The target is large ribosomal subunit protein uL10 from Bacillus licheniformis.

Target sequence: MSSAIETKKVVVEEITSKLKESKSTIIVDYRGLNVAEVTELRKQLREANVEFKVYKNTMTRRAVEQAELDGLNDFLTGPNAIAFSTEDVVAPAKVLNEFAKKHEALEIKAGVIEGKVSTVEEVKALAELPSREGLLSMLLSVLQAPVRNLALATKAVAEQKEEQGA

Starting minibinder sequence: SLLERLLRILESNRASYEEAMEIIDKLLMYYGGYKGGEITEEPPPGMKEEDVRAFRFFFELKRITRELYDKTAEAIEKVREKIRNQ

Here is the predicted structure of the unmutated complex.
């Protein structure tokens, strides 16, 4: 059996690895959520492949220092939960921001986006992005207009030429 | 007149290219390695190969779209000059 000191080291090392390996990490204050609300949040995060864990601040602060993300420590006041995503930069921010809109007790405090400590404002801006598929659809729609306009211009020139010539 | 119709078409196309560049910037954010709205041709280290290909594709698409924007702006000025000179 590990000693209490070794158990704490294991937890700190776990957090450090997750901070380094994740594309995005979001820190929230979850106090005031009831059991049903926490269960629903965990379900939504799980469906988005986002890991969600509660850690003691002392261990989180130590891990943040080990990962060289010291700017994050200013946001580690009160109890914290951490959402990690290794696959999707946007998913943690989107799920947590949408949940916070419906449940005032959930407060986004800060994030780490691609290794950079990010403010609440930066996390919320990321959460507000349309989906990747939505952005692709918008891009295709916007680029169709120039093609259509060139066809209209070509038709107008052809019509003018028909009126002038034999 | 035909010149006035062409001018409106060119102005519409320029606006479309500007909007497309904004959308491409948002797409680049999804692939990571992008902070503060600044991107470079070289993707950040540690990206998956599929994400590197998407990043490079959208970066190149933005470059081409900017060129189209610039050429459209040039054409607008030429058409405006022709309208002034009849």
């Amino acid at each position: 059996m590990s000693s209490a000191i070794e158990t704490k080291k294991v937890v700190v090392e776990e957090i450090t690895s997750k901070l380094k390996e994740s594309k995005s990490t979001i820190i929230v204050d979850y106090r005031g959520l009831n059991v049903a609300e926490v269960t629903e949040l965990r379900k939504q995060l799980r469906e988005a492949n986002v890991e969600f864990k509660v850690y003691k601040n002392t261990m989180t602060r130590r891990a943040v220092e080990q990962a060289e993300l010291d700017g994050l420590n200013d946001f580690l006041t009160g109890p914290n939960a951490i959402a990690f995503s290794t696959e999707d930069v946007v998913a943690p921010a989107k799920v947590l921001n949408e949940f916070a809109k419906k449940h005032e007790a959930l407060e986004i405090k800060a994030g780490v986006i691609e290794g950079k400590v990010s403010t609440v404002e930066e996390v919320k801006a990321l959460a507000e992005l349309p989906s990747r598929e939505g952005l692709l659809s918008m891009l295709l729609s916007v680029l169709q207009a120039p093609v259509r306009n060139l066809a209209l211009a070509t038709k107008a020139v052809a019509e003018q030429k028909e009126e002038q010539g034999a | 007149s035909l010149l006035e119709r062409l001018l409106r078409i060119l102005e519409s196309n320029r606006a479309s290219y500007e909007e497309a560049m904004e959308i491409i910037d948002k797409l680049l954010m999804y692939y990571g390695g992008y902070k503060g709205g600044e991107i470079t041709e070289e993707p950040p280290p540690g990206m998956k190969e599929e994400d590197v290909r998407a990043f490079r594709f959208f970066f190149e698409l933005k470059r081409i779209t900017r060129e189209l924007y610039d050429k459209t702006a040039e054409a607008i000025e030429k058409v405006r000059e022709k309208i002034r000179n009849q």

All structures, and the effects of all substitutions, are computed predictions rather than measurements.

The model indicates that I9L, S16A and E19K, all in the binder's first helix, together leave the interface about as strong as before. L9 retains the isoleucine's contacts with target N149 and A153 and also reaches L152. A16 lies against target P146 as the serine does, and K19 stays on V142 despite the reversed charge, perhaps because either side chain can offer valine an aliphatic stem. The starting design remains the current lead.

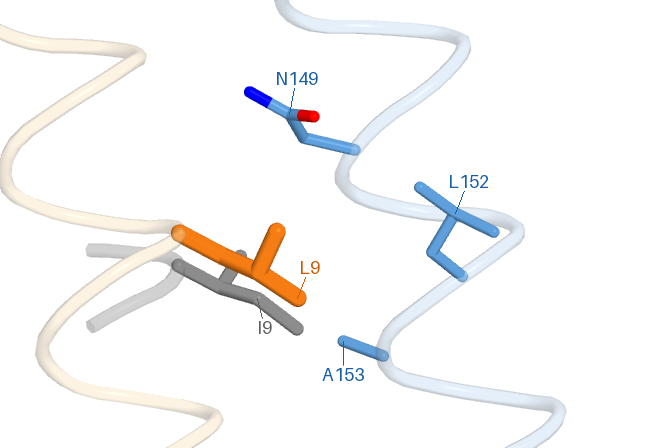
I9L is shown with the old side chain in gray, the new one in orange, and target N149, L152 and A153 in blue. In every panel, a dashed line is a polar contact in that particular model; the description keeps to bonds found in a majority of the models.

What is modeled next is I9L alone, and it appears to leave binding unaffected. Moving the side-chain branch farther from the backbone again adds target L152 to the contacts with N149 and A153, while binder Y30 loses touch with target V90 and R132. The extra hydrophobic contact brings no evident net gain, and the current lead stands.

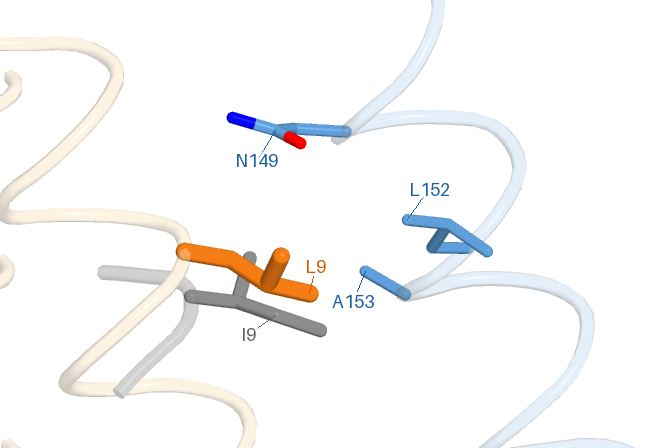
I9L is shown beside target N149, L152 and A153.

For N13W, the predicted effect on binding is unfavorable. The binder's asparagine rests on target P146 and hydrogen-bonds to N149. Tryptophan covers more of the target helix, touching P146, N149, L150 and A153, but gives up that bond. Binder S12 also loses its hydrogen bond to N149, and I9 its contacts with N149 and A153. The bulky indole plausibly displaces its neighbors from a surface that a small amide fits well. N13 is retained.

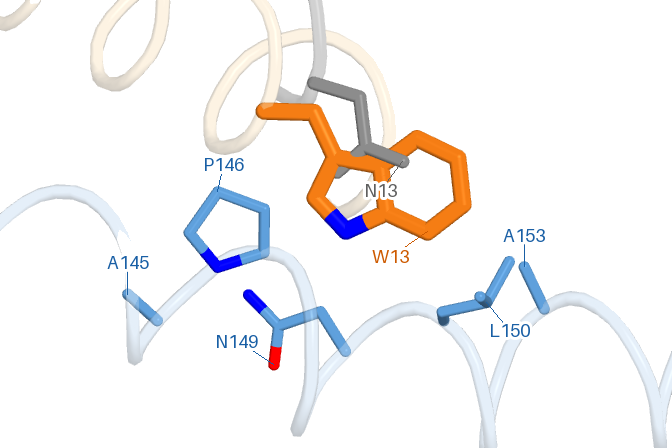
N13W is shown with target A145, P146, N149, L150 and A153.

If the binder is given I24L, G32Y and G33F, it is expected to bind much as the current lead does. Leucine at position 24 preserves the hydrophobic contact with target L139. In the loop after the first helix, Y32 settles against target E114, which the glycine only grazes, while F33 in the second helix finds no lasting partner. The two aromatic rings thus add little to the interface, and none of the substitutions is kept.

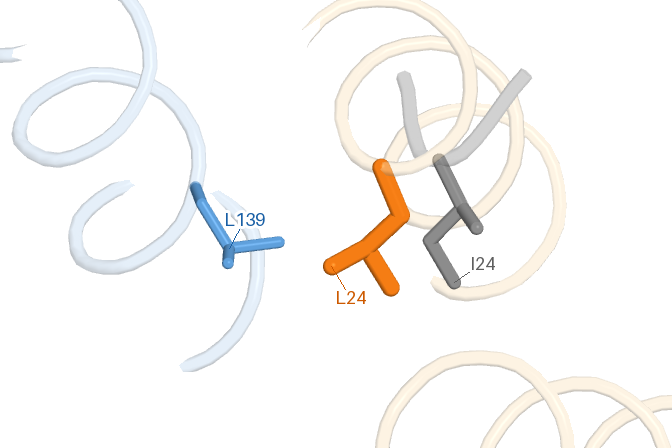
I24L is shown next to target L139.

Predicted binding, given L2I, I9H and Y30S, drops. I2 still meets target A156 and Q160, and H9 still meets N149 and A153. The larger change is at binder position 30, where tyrosine lies among target V90, L129, P130, S131, R132 and L135 and hydrogen-bonds to the P130 backbone. Serine engages only R132, albeit with hydrogen bonds. Loss of the ring's broad packing is a likely cause, although this design does not isolate it. The current lead is unchanged.

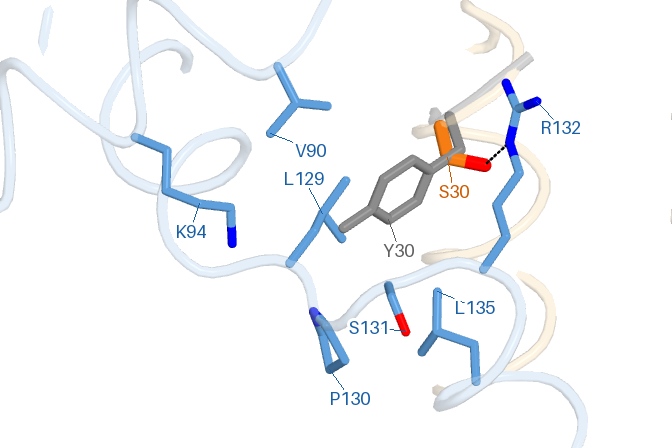
Y30S is shown among target V90, L129, P130, S131, R132 and L135.

According to the model, K26M, L27I and M29I leave the strength of the interface intact. Near the end of the first helix, M26 touches target L129 and L135 just as lysine does, suggesting that this contact relies on the carbon chain more than the charge. I27 keeps target L135 but loses L136, and I29 takes over the methionine's contact with L129. These substitutions are not carried forward.

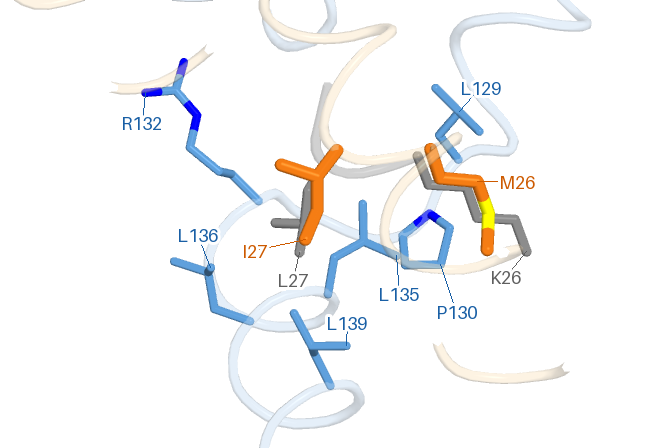
L27I and K26M are shown with target L129, L135, L136 and L139.

The next design combines A15S, K26L and A54E, which appear to impair predicted binding. Binder position 15 has no stable target contact in either form, and L26 keeps target L129 and L135. In the third helix, E54 gains a salt bridge to target R132. Elsewhere, however, binder K48 comes close to the like-charged target K23, and binder I9, M29 and Y30 each lose some packing. These costs may outweigh the new ion pair, but no single substitution can be blamed. The design is set aside.

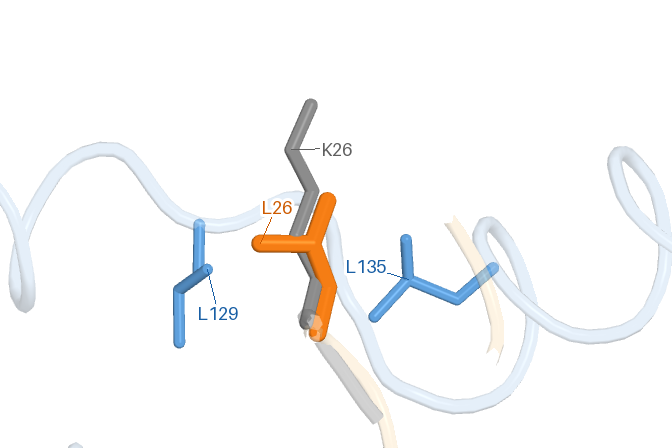
K26L is shown beside target L129 and L135.

For S16K, Y17F and K26Q, the computed effect on binding is neutral. The long K16 side chain extends beyond target P146 to V142 and A145. F17 stays against P146, which suggests that the tyrosine hydroxyl is dispensable there, and Q26 maintains the contacts with target L129 and L135. The wider reach at position 16 yields no overall advantage, so the current lead stays.

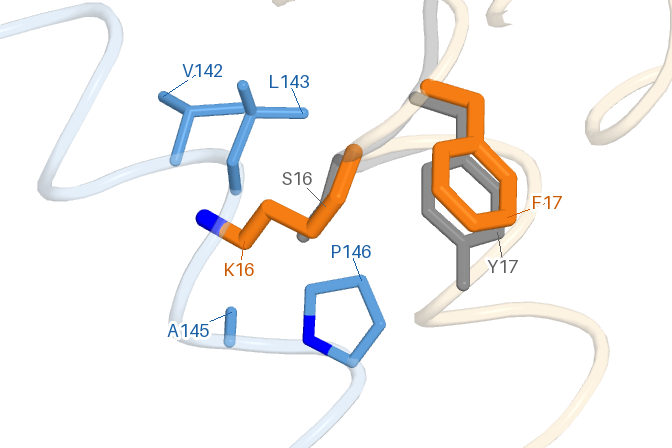
S16K and Y17F are shown with target V142, L143, A145 and P146.

If the binder receives L2V, S16F and K26F, it is predicted to bind far worse. In the current lead, these positions span the first helix, with L2 on target A156 and Q160, S16 on P146, and K26 on L129 and L135. The altered binder cannot be placed reliably on the target, so there are no new contacts to explain the result. Rigid phenyl rings may be hard to accommodate where small or flexible side chains fit, but this is conjecture. All three substitutions are discarded.

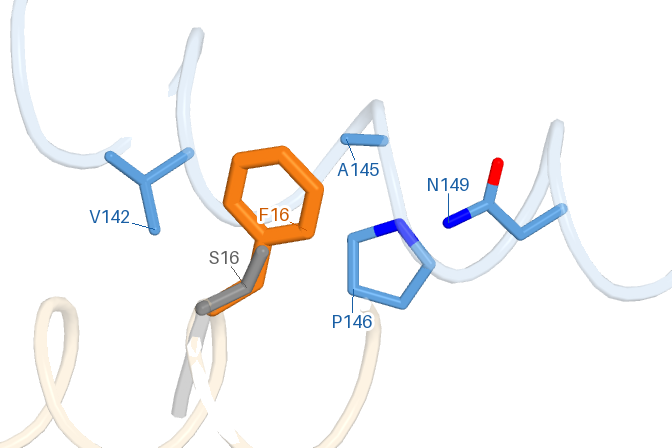
S16F is shown with target V142, A145, P146 and N149.

With M29I alone, predicted binding rises slightly. Methionine and isoleucine both rest against L129, in a target loop, so the contacts do not account for the difference. A compact, less flexible hydrophobic side chain may be a little easier to order there, although the same substitution gives no net gain alongside K26M and L27I. This design becomes the current lead.

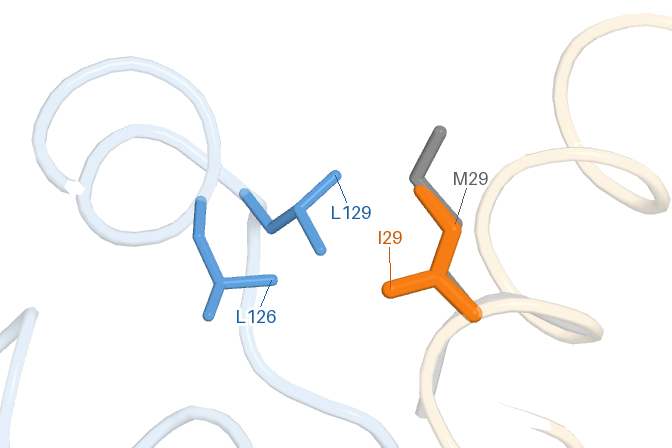
M29I is shown near target L126 and L129.

The model indicates that adding R5F, I9L and K35R strengthens the interface. Where the binder's arginine touches target A156, F5 touches L152 as well. L9 also reaches L152 while holding N149 and A153, and binder L6 gains contact with A153. R35, in the second helix, only brushes target E114 and K116. Since I9L alone is neutral in the starting design, F5 and L9 may work by covering the hydrophobic patch around L152 together, though their shares and that of R35 are unresolved. All three substitutions enter the current lead.

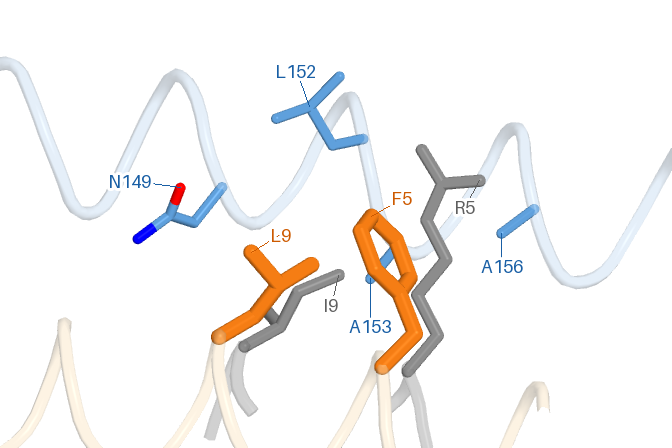
I9L and R5F are shown against target N149, L152, A153 and A156.

Modeled on its own, S16A appears to leave binding unaffected. Alanine sits on target P146 as serine does, so the hydroxyl seems unnecessary against this nonpolar ring. The salt bridge between binder D51 and target K23 disappears without an evident net penalty. The current lead keeps S16.

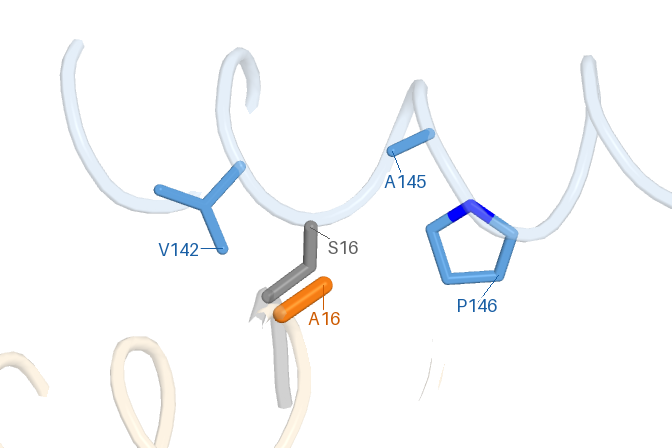
S16A is shown beside target V142, A145 and P146.

For S12K, K26A and Y30L, the expected effect on binding is unfavorable. K12 forfeits the serine's hydrogen bond to target N149, and the short A26 reaches L135 but no longer L129. L30 retains target L129, R132 and L135 but loses V90, S131 and the hydrogen bond to the P130 backbone. Every substitution removes something, so the cause is uncertain, but the result agrees with the Y30S design in suggesting that this site suits tyrosine's ring and hydroxyl. None is adopted.

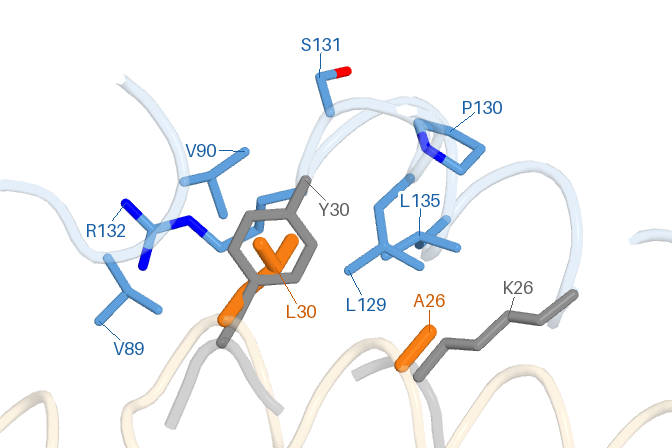
Y30L and K26A are shown among target V90, L129, P130, S131, R132 and L135.

If the current lead is given L6I, E19K and L27I, it is predicted to bind worse. I6 leaves target A153 and only skims V157, K19 remains on V142, and I27 adds L139 to its contacts with L135 and L136. Meanwhile, binder A20 and I23 lose target L143 and V142, respectively, and the salt bridge from binder D51 is absent. Looser packing in the middle of the helix may be responsible, perhaps as a combined effect, since E19K and L27I each also occur in neutral designs. The current lead is retained.

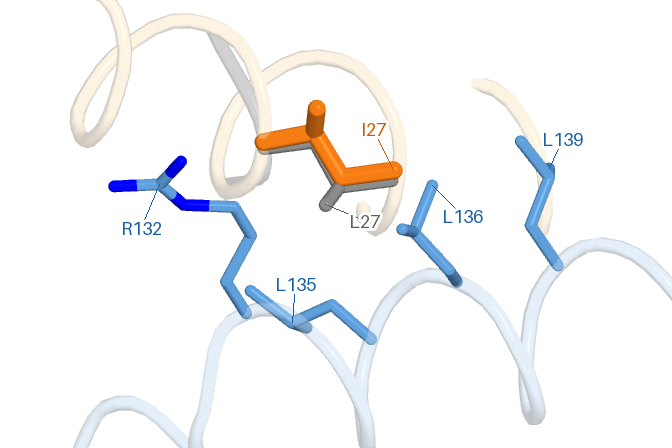
L27I is shown with target R132, L135, L136 and L139.

Computed binding, given L2H, stays level. Near the binder's amino terminus, leucine lies against target A156, V157 and Q160, whereas the more polar histidine makes no persistent contact. Binder F5 and L6 also lose their packing, while new contacts form elsewhere, including a hydrogen bond from the binder's G32 backbone to target E114. Either these gains compensate or the tip of the helix contributes little. L2 is kept.

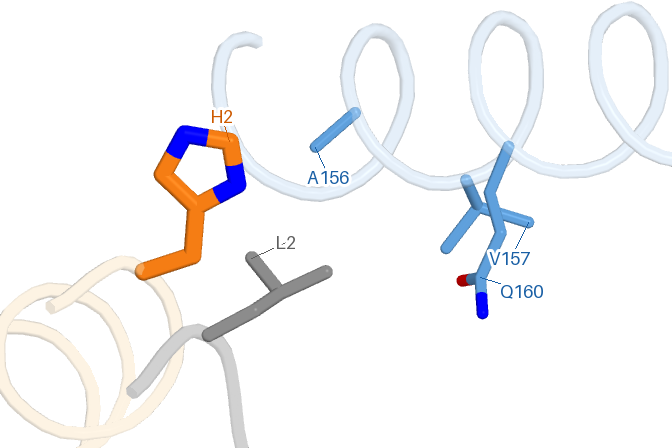
L2H is shown near target A156, V157 and Q160.

According to the model, L6I, G36I and M47S slightly strengthen the interface. I6 again trades packing against target A153 for a glancing contact with V157. In the second helix, I36 lacks even the glycine's marginal contact with target K116, and binder loop position 47 has no regular partner as either methionine or serine. The contacts do not explain the gain, which cannot be assigned to any one substitution. All three are carried into the current lead.

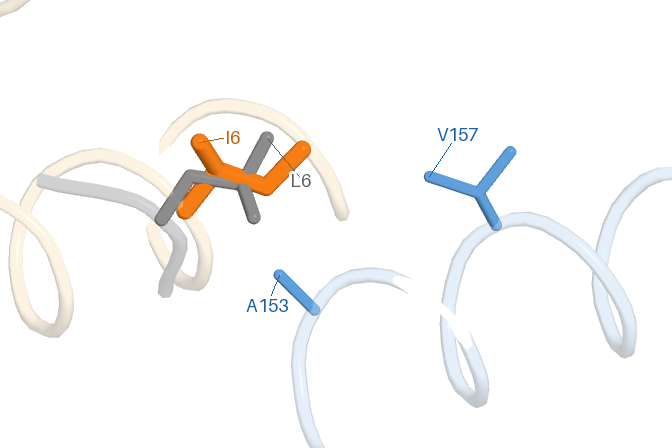
L6I is shown beside target A153 and V157.

What is modeled in this case is E41D, E60R and T65I, and the combination appears to leave binding unaffected. Binder positions 41, in a loop, and 60, in the third helix, make no sustained contact with the target before or after. I65, also in the third helix, gains a hydrophobic contact with target L143, but binder I23 loses target V142 and binder Y30 loses L129, possibly offsetting it. These substitutions are not kept.

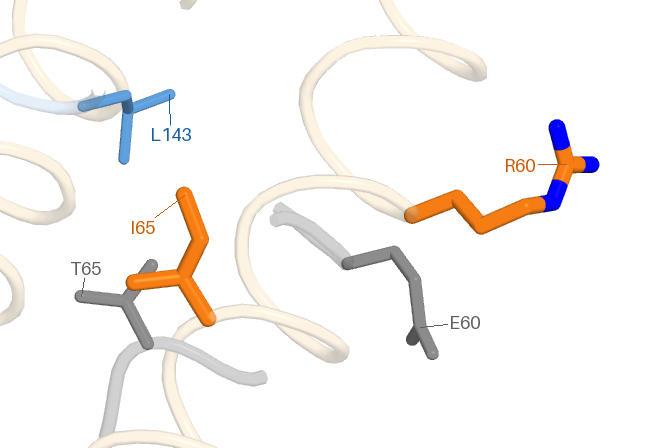
T65I and E60R are shown with target L143.

The best design overall therefore carries R5F, L6I, I9L, M29I, K35R, G36I and M47S. It is predicted to bind far better than the starting design, and its modeled interface is of moderate confidence.

Final sequence: SLLEFILRLLESNRASYEEAMEIIDKLLIYYGGYRIGEITEEPPPGSKEEDVRAFRFFFELKRITRELYDKTAEAIEKVREKIRNQ

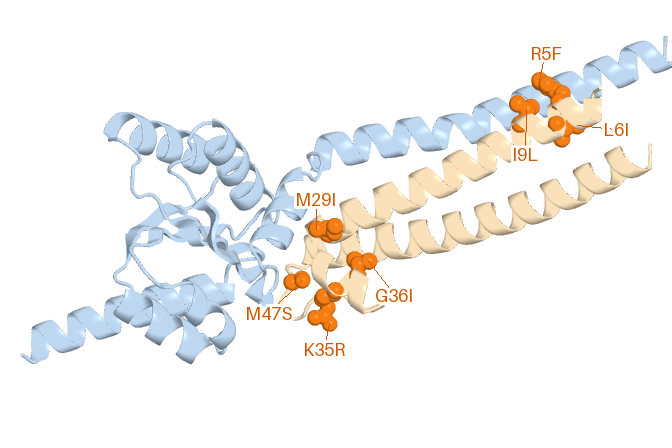
The final complex is shown with the target in pale blue, the binder in pale orange, and the side chains that differ from the start as orange spheres.

Against this target, the predictions favor a long binder helix with a largely hydrophobic face running from target L129 to Q160. At one end, they favor F5 and L9 together over target L152, A153 and A156. In the middle, they favor small polar residues, S12 and N13, that hydrogen-bond to target N149. Beyond these, aliphatic side chains at binder positions 20, 23, 24 and 27 cover the nonpolar surface from target L135 to L143. At the far end, isoleucine is slightly preferred at position 29, and Y30 supplies both broad packing and a hydrogen bond to the backbone of target P130. Binder position 16 tolerates serine, alanine or lysine, and position 26 accepts the long, flexible lysine, methionine or glutamine.

The predictions disfavor tryptophan at binder position 13. Less certainly, because the substitutions occur in groups, they also disfavor smaller replacements for Y30 and the combination of phenylalanines at positions 16 and 26 with valine at position 2. Added contacts or a new salt bridge do not in themselves ensure better predicted binding, particularly when existing packing or hydrogen bonds are lost in exchange.